User: What surface of this Coriobacteriia serine protease does the antibody Fv cover?

Target, possibly a single domain: MYEPSKIMQSFFIAGFQYHDGALALKKLKAGKKLELIAEPDNPHDPDAVAIYRKGVHLGYVPGDSNATIAQLLRFGHANVLECRIMQVDKKADPWKQVRVGIYVTDNRKQKKAE

Starting design: VH: QVQLQESGPGLVKPSETLSLTCTVSGFSIDGNLWHWVRQAPGKGLEWLGVILGGEPTLYNTPFTSRLTISVDTSKNQFSLKLSSVTAADTAVYYCARGNKKPLDHWGQGTLVTVSS VL: EIVLTQSPDFQSVTPKEKVTITCRASQSVINYLHWYQQKPDQSPKLLIKHATQLESGIPSRFSGSGSGTDFTLTINSLEAEDAATYYCQQSYIYPYTFGQGTKLEIK

In silico complex, binder last:
Amino acid sequence: MYEPSKIMQSFFIAGFQYHDGALALKKLKAGKKLELIAEPDNPHDPDAVAIYRKGVHLGYVPGDSNATIAQLLRFGHANVLECRIMQVDKKADPWKQVRVGIYVTDNRKQKKAE
Amino acid sequence: QVQLQESGPGLVKPSETLSLTCTVSGFSIDGNLWHWVRQAPGKGLEWLGVILGGEPTLYNTPFTSRLTISVDTSKNQFSLKLSSVTAADTAVYYCARGNKKPLDHWGQGTLVTVSS
Amino acid sequence: EIVLTQSPDFQSVTPKEKVTITCRASQSVINYLHWYQQKPDQSPKLLIKHATQLESGIPSRFSGSGSGTDFTLTINSLEAEDAATYYCQQSYIYPYTFGQGTKLEIK
Repeated sequence: MYEPSKIMQSFFIAGFQYHDGALALKKLKAGKKLELIAEPDNPHDPDAVAIYRKGVHLGYVPGDSNATIAQLLRFGHANVLECRIMQVDKKADPWKQVRVGIYVTDNRKQKKAE
Repeated sequence: QVQLQESGPGLVKPSETLSLTCTVSGFSIDGNLWHWVRQAPGKGLEWLGVILGGEPTLYNTPFTSRLTISVDTSKNQFSLKLSSVTAADTAVYYCARGNKKPLDHWGQGTLVTVSS
Repeated sequence: EIVLTQSPDFQSVTPKEKVTITCRASQSVINYLHWYQQKPDQSPKLLIKHATQLESGIPSRFSGSGSGTDFTLTINSLEAEDAATYYCQQSYIYPYTFGQGTKLEIK
């Protein structure tokens, strides 16, 4: 039996300590949905992908994991991706506090709208 | 549409506590960052602090001993209290929503005058 | 704390001219630099977010450029309603800070 969605990538949120992550940490739990926003105008990395929980900036997709995600987002294919928290460890070092998974959405049931 | 509205007394005596409330409509207060900013007459904008869901908060350094920001999610409101005020605290006070970093919605502002 | 220095402090301008306002940060803020417009007796209004992105509902004559420490707000073909004070603001690290403001007046 097919799973409705399969994990494509997983990683720890990069830069968590440098953004609003510390303010949000108590509210982050496994299973919560996150939003991915490409930053093609980022002067340090044109493939940068910011990670948000609602309006709170948590950090970035790591640079060694961001190329495919950035291309999909840049060309308007965000709807094929889903990002969710897999693990939160409040006692870990900041670069290991929040692990997320990127999943391919199951469009076999969703594609008839629009 | 998201709307923010400041309310509270427009006149506060020196050494007393300035108390303001921001009422948010059209958007749930939970899950975003909420800011207070002030502007003394004829002067620039000064960031005061931010809150997300009660704790933690962050305050601008000069205000850490006098400033309290709190949230009441049941009323969809957040509040500012500034103790031991002086004439230097006379300003227009704004509440604002932080959304993916910028302050994208602002209240209309309320002037608070500190005077005997 | 990151200091933002705007230039010029004041500019008197003729309608339909191109206006350029600069903002320099005391250290890199990457692209976490935003521009606001404040008309007399009004609250600030977000114009440009993340250095270059035009906020919804803002006329296309407004644009932003730059990254790191040097940023520019451009008004291409100034209109009379653009007379206002303009502020840059960084959101890279707390505390958030604003530039001192640039006042534009119409000749």

Reply: The heavy chain (HC) covers a helical patch around target L23 and K27, and strands bearing Y52 and H57. The light chain (LC) reaches target Y60 and the loop from E39 to H44. Every structure and outcome here is predicted, and none is measured. Numbering is sequential along each chain, and residues without HC or LC belong to the target.

User: The first trial is HC P56->G, where the proline rests on L23. What happens?

Reply: Computed binding is about level, so the start remains the running best. Glycine only grazes L23, but HC L33 gains contact with V56 and HC E55 packs against K26, perhaps compensating.

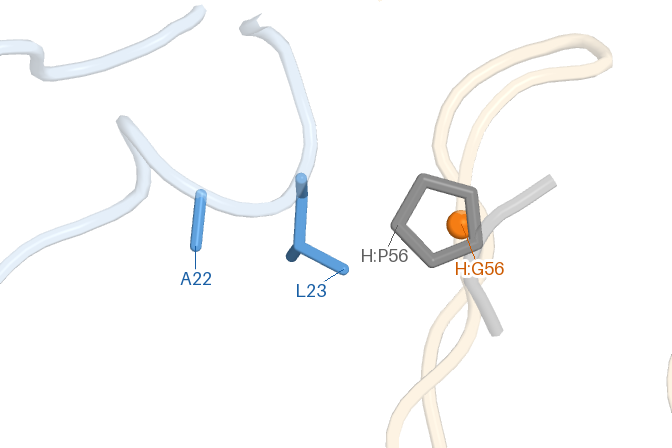
HC P56->G beside A22 and L23, with the old side chain gray, the new orange and the target blue. These views use one predicted model apiece and draw its polar contacts as dashes; the description keeps to bonds found in a majority of the models.

User: Next is HC D30->E + HC L58->T + LC I30->L. The aspartate pairs with K27, the leucine touches L23, and the isoleucine meets P43 and H44.

Reply: The calculation disfavors it. No reliable pose emerges, so contacts cannot explain the loss.

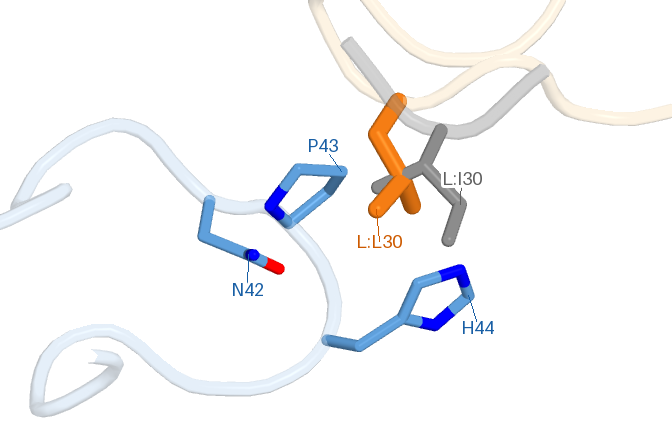
LC I30->L near N42, P43 and H44.

User: What about LC S28->R, whose serine just brushes H44?

Reply: It scores below the running best. Its placement is uncertain, leaving the cause open.

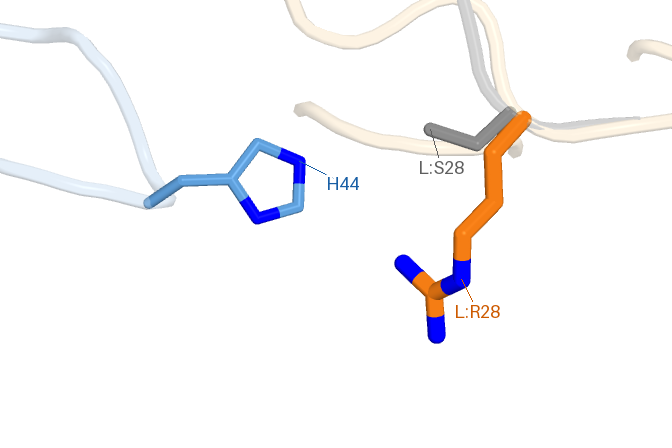
LC S28->R near H44, overlaid on the earlier design's pose.

User: And LC Y32->R? This tyrosine lies against H19, H57 and Y60, hydrogen bonding to the last.

Reply: Computed binding goes down, with no dependable pose. Arginine may fail to replace the tyrosine's interactions.

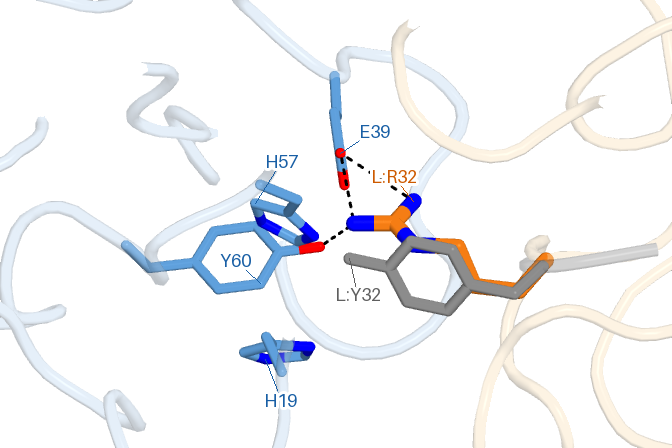
LC Y32->R among H19, E39, H57 and Y60.

User: HC L52->I + LC Y32->K replaces that same tyrosine, plus a leucine touching L23, A24, K27 and V56. How does it fare?

Reply: It scores about even and is not kept. Isoleucine preserves the leucine's contacts. Lysine loses the ring packing but hydrogen bonds to Y60 and forms a salt bridge with E39, possibly a fair exchange.

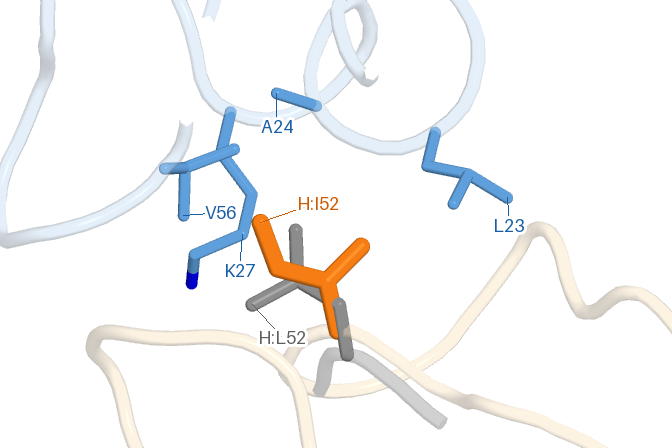
HC L52->I against L23, A24, K27 and V56.

User: What of LC Y92->N, in CDR-L3, where the tyrosine scarcely reaches Y18?

Reply: The calculation favors it, making it the running best. Asparagine also scarcely reaches Y18, but LC N31 gains a hydrogen bond to D41, so the benefit may be indirect.

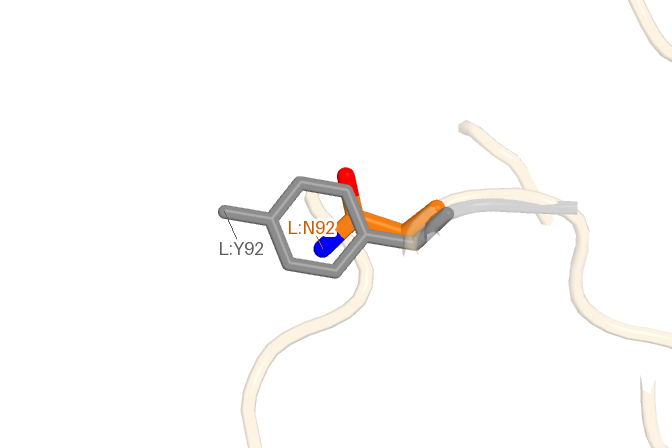
LC Y92->N, with no target residue close enough to draw.

User: Now HC L52->W + HC N99->L + HC K100->R. Here the leucine touches A24 and the asparagine skims G55. The lysine pairs with E35, lies along I37, Y52 and G55, and shares a backbone hydrogen bond with G55.

Reply: Computed binding goes down sharply, and the pose is unresolved. Tryptophan might crowd the helix, but no change can be blamed individually.

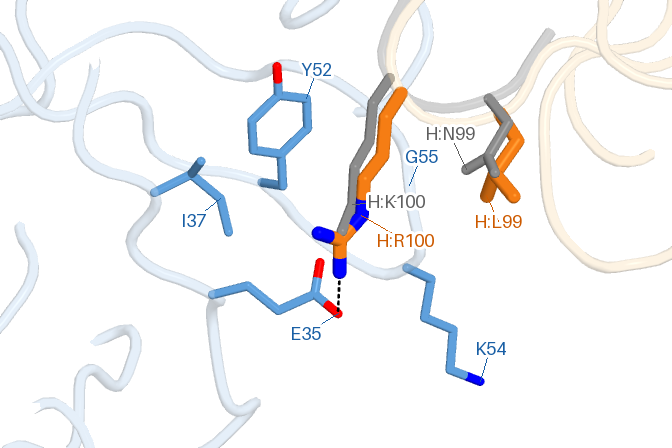
HC K100->R + HC N99->L near E35, I37, Y52, K54 and G55.

User: How about HC G31->T + LC N31->R + LC N92->L? The glycine lightly touches R53 through V56, LC N31 bonds to D41, and LC N92 grazes Y18.

Reply: By the model, it is less likely to bind. Yet threonine meets K54, arginine forms salt bridges with E39 and D41, and HC N32 gains a backbone bond to K54. Leucine still grazes Y18. These contacts do not explain the decline, though losing the favorable LC N92 may matter.

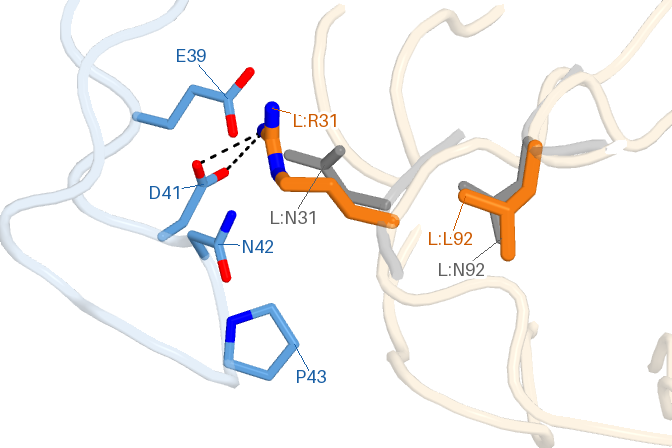
LC N31->R + LC N92->L with E39, D41, N42 and P43.

User: Next, HC N99->F + LC T52->Q. The asparagine skims G55, and the threonine hydrogen bonds to D41.

Reply: Computed binding goes up, and both changes join the running best. Phenylalanine lies against K54 and G55, while glutamine loses the D41 bond. LC N31 now packs against D41, LC I30 shifts from P43 and H44 to N42, and HC G53 loses a backbone bond to K27. The ring's added packing plausibly helps, although it is not tested alone.

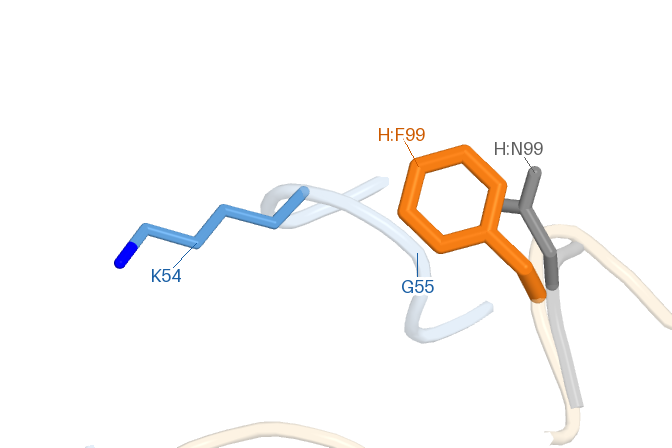
HC N99->F beside K54 and G55.

User: And HC N32->T + HC G54->W + HC F99->L? The asparagine brushes K54 and G55, the glycine brushes K27, and the phenylalanine covers K54 and G55.

Reply: It is strongly disfavored by the calculation, without a trustworthy pose. Losing the ring or replacing a flexible glycine with tryptophan could each contribute.

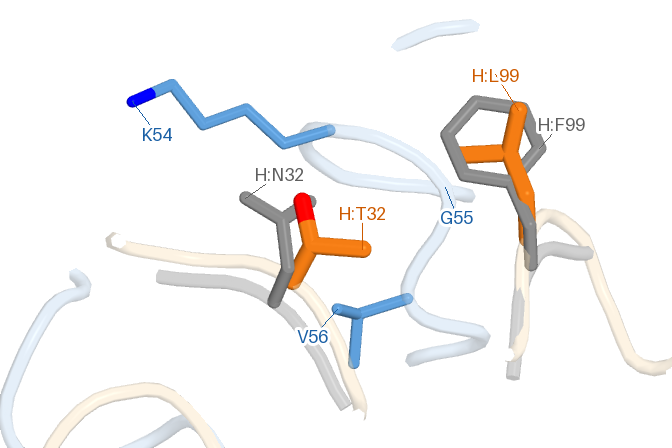
HC F99->L + HC N32->T near K54, G55 and V56.

User: HC D30->E + HC E55->M alters the salt bridge partners of K27 and K26, respectively. What follows?

Reply: It scores far below the running best. Glutamate hardly reaches K27 and methionine finds no stable partner, although HC L58 picks up L23. Losing both charge pairs is a likely cause.

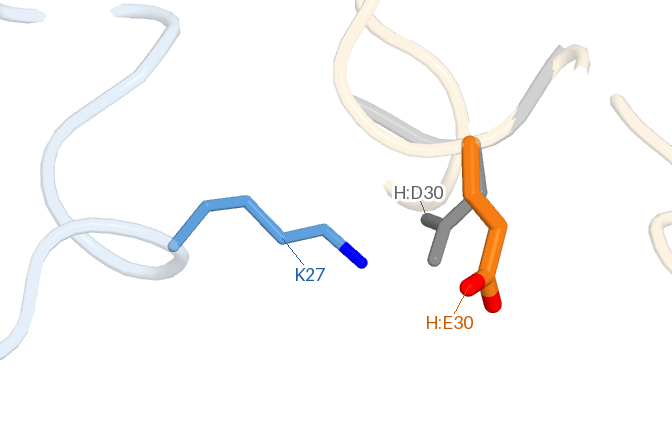
HC D30->E beside K27.

User: Consider HC G31->D + HC K100->F + HC P102->A. The glycine grazes V56, the lysine holds E35, I37, Y52 and G55, and the proline has no lasting contact.

Reply: This is computed to be favorable and becomes the running best. Aspartate forms a salt bridge with K54. Phenylalanine gives up E35 and I37 but keeps Y52, G55 and the backbone bond, while alanine stays off the target. HC L33 gains L23, HC K101 gains Y52, and HC F99 loses K54. The new charge pair and aromatic packing may outweigh the losses, but their effects are inseparable here.

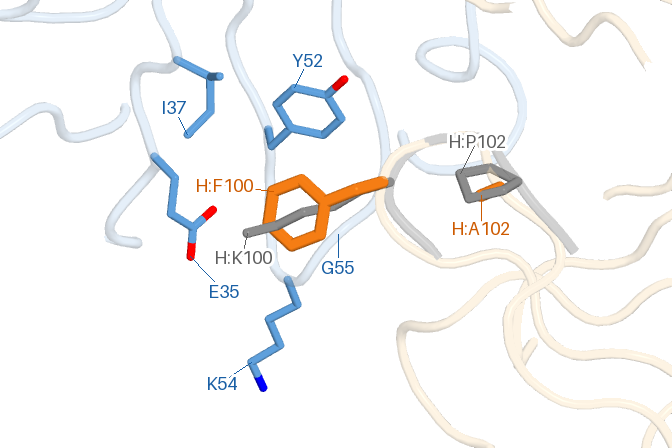
HC K100->F + HC P102->A near E35, I37, Y52, K54 and G55.

User: What about HC K101->M, whose lysine lies against Y52 and H57?

Reply: Computed binding goes down. Methionine keeps both contacts, but HC L52 loses K27 and V56. The positive charge may matter near D20, its partner in the starting design.

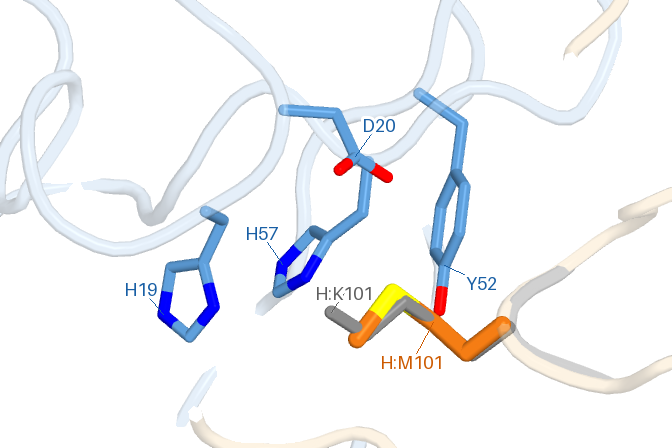
HC K101->M among H19, D20, Y52 and H57.

User: Next is HC D31->G + HC T57->S + LC I30->G. The aspartate pairs with K54, the threonine brushes L23, and the isoleucine rests on N42.

Reply: The model makes it much less likely to bind. Serine still brushes L23, while HC G31 merely grazes V56 and LC G30 grazes P43. Removing the salt bridge and loop packing together probably accounts for the drop.

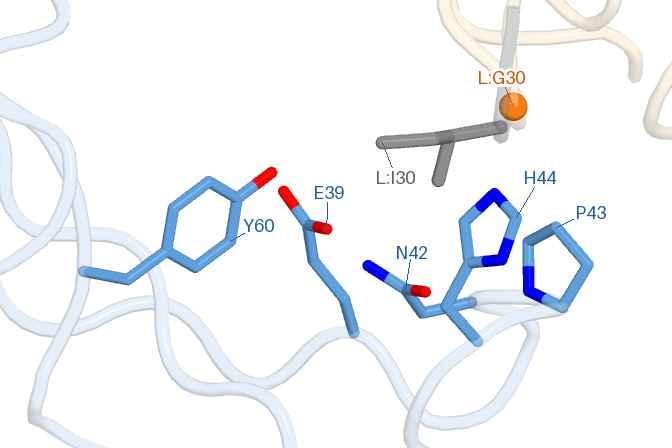
LC I30->G near E39, N42, P43, H44 and Y60.

User: And HC L103->F, at a CDR-H3 position with no stable target contact?

Reply: Computed binding is essentially unchanged, and the running best stands. Phenylalanine finds no partner either, which presumably explains it.

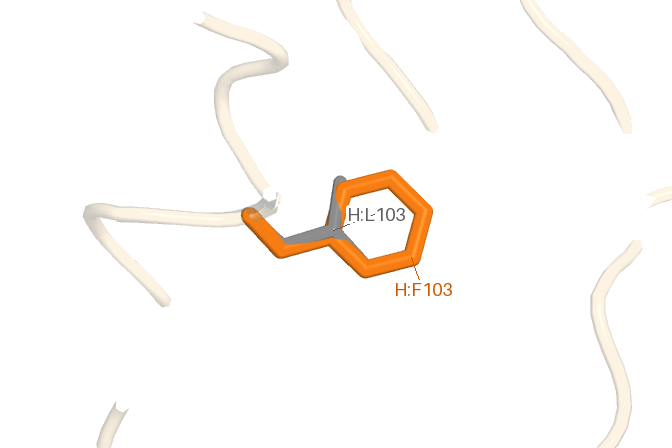
HC L103->F, with no target residue within drawing range.

User: What does HC P56->F do, given the proline's contact with L23?

Reply: It is computed to be highly unfavorable. Phenylalanine still touches L23, but HC L33 loses L23 and HC L52 loses K27. Since glycine is tolerated here on the starting design, bulk that displaces neighbors seems a likelier cause than losing proline.

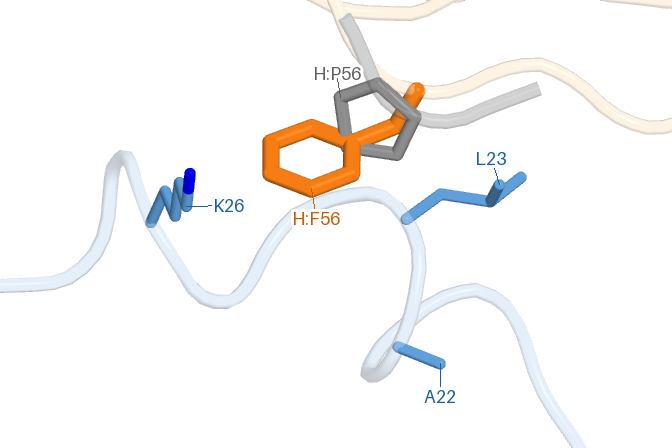
HC P56->F beside A22, L23 and K26.

User: Which design is best overall?

Reply: It is this one: VH: QVQLQESGPGLVKPSETLSLTCTVSGFSIDDNLWHWVRQAPGKGLEWLGVILGGEPTLYNTPFTSRLTISVDTSKNQFSLKLSSVTAADTAVYYCARGFFKALDHWGQGTLVTVSS VL: EIVLTQSPDFQSVTPKEKVTITCRASQSVINYLHWYQQKPDQSPKLLIKHAQQLESGIPSRFSGSGSGTDFTLTINSLEAEDAATYYCQQSNIYPYTFGQGTKLEIK

It carries HC G31->D + HC N99->F + HC K100->F + HC P102->A + LC T52->Q + LC Y92->N. Its computed binding is far above the start's, with a confidently predicted interface.

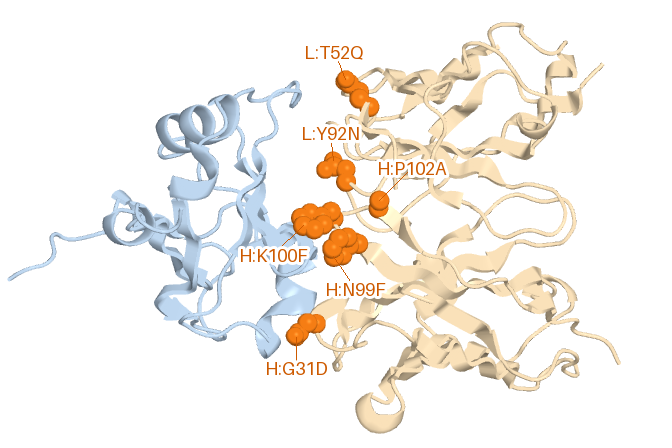
The final complex, with the target pale blue, the binder pale orange and changed side chains as orange spheres.

User: What does this target want from a binder?

Reply: The predictions favor aspartates at HC 30 and HC 31, facing K27 and K54, and aliphatic side chains at HC 33 and HC 52 around L23 and V56. Along the strands, they favor lysine at HC 101 and designs with phenylalanines at HC 99 and HC 100, though both rings, like HC D31, arrive alongside other changes.

LC N31, LC Y32 and LC Y94 supply hydrogen bonds to D41, Y60 and D20, respectively, LC I30 packs against the loop, and asparagine is preferred to tyrosine at LC 92.

Single changes argue against a bulky ring at HC 56, methionine at HC 101, and arginine at LC 28 or LC 32. Combined changes suggest, less firmly, avoiding tryptophan in CDR-H2 and leaving intact the acidic residues that face the target's lysines.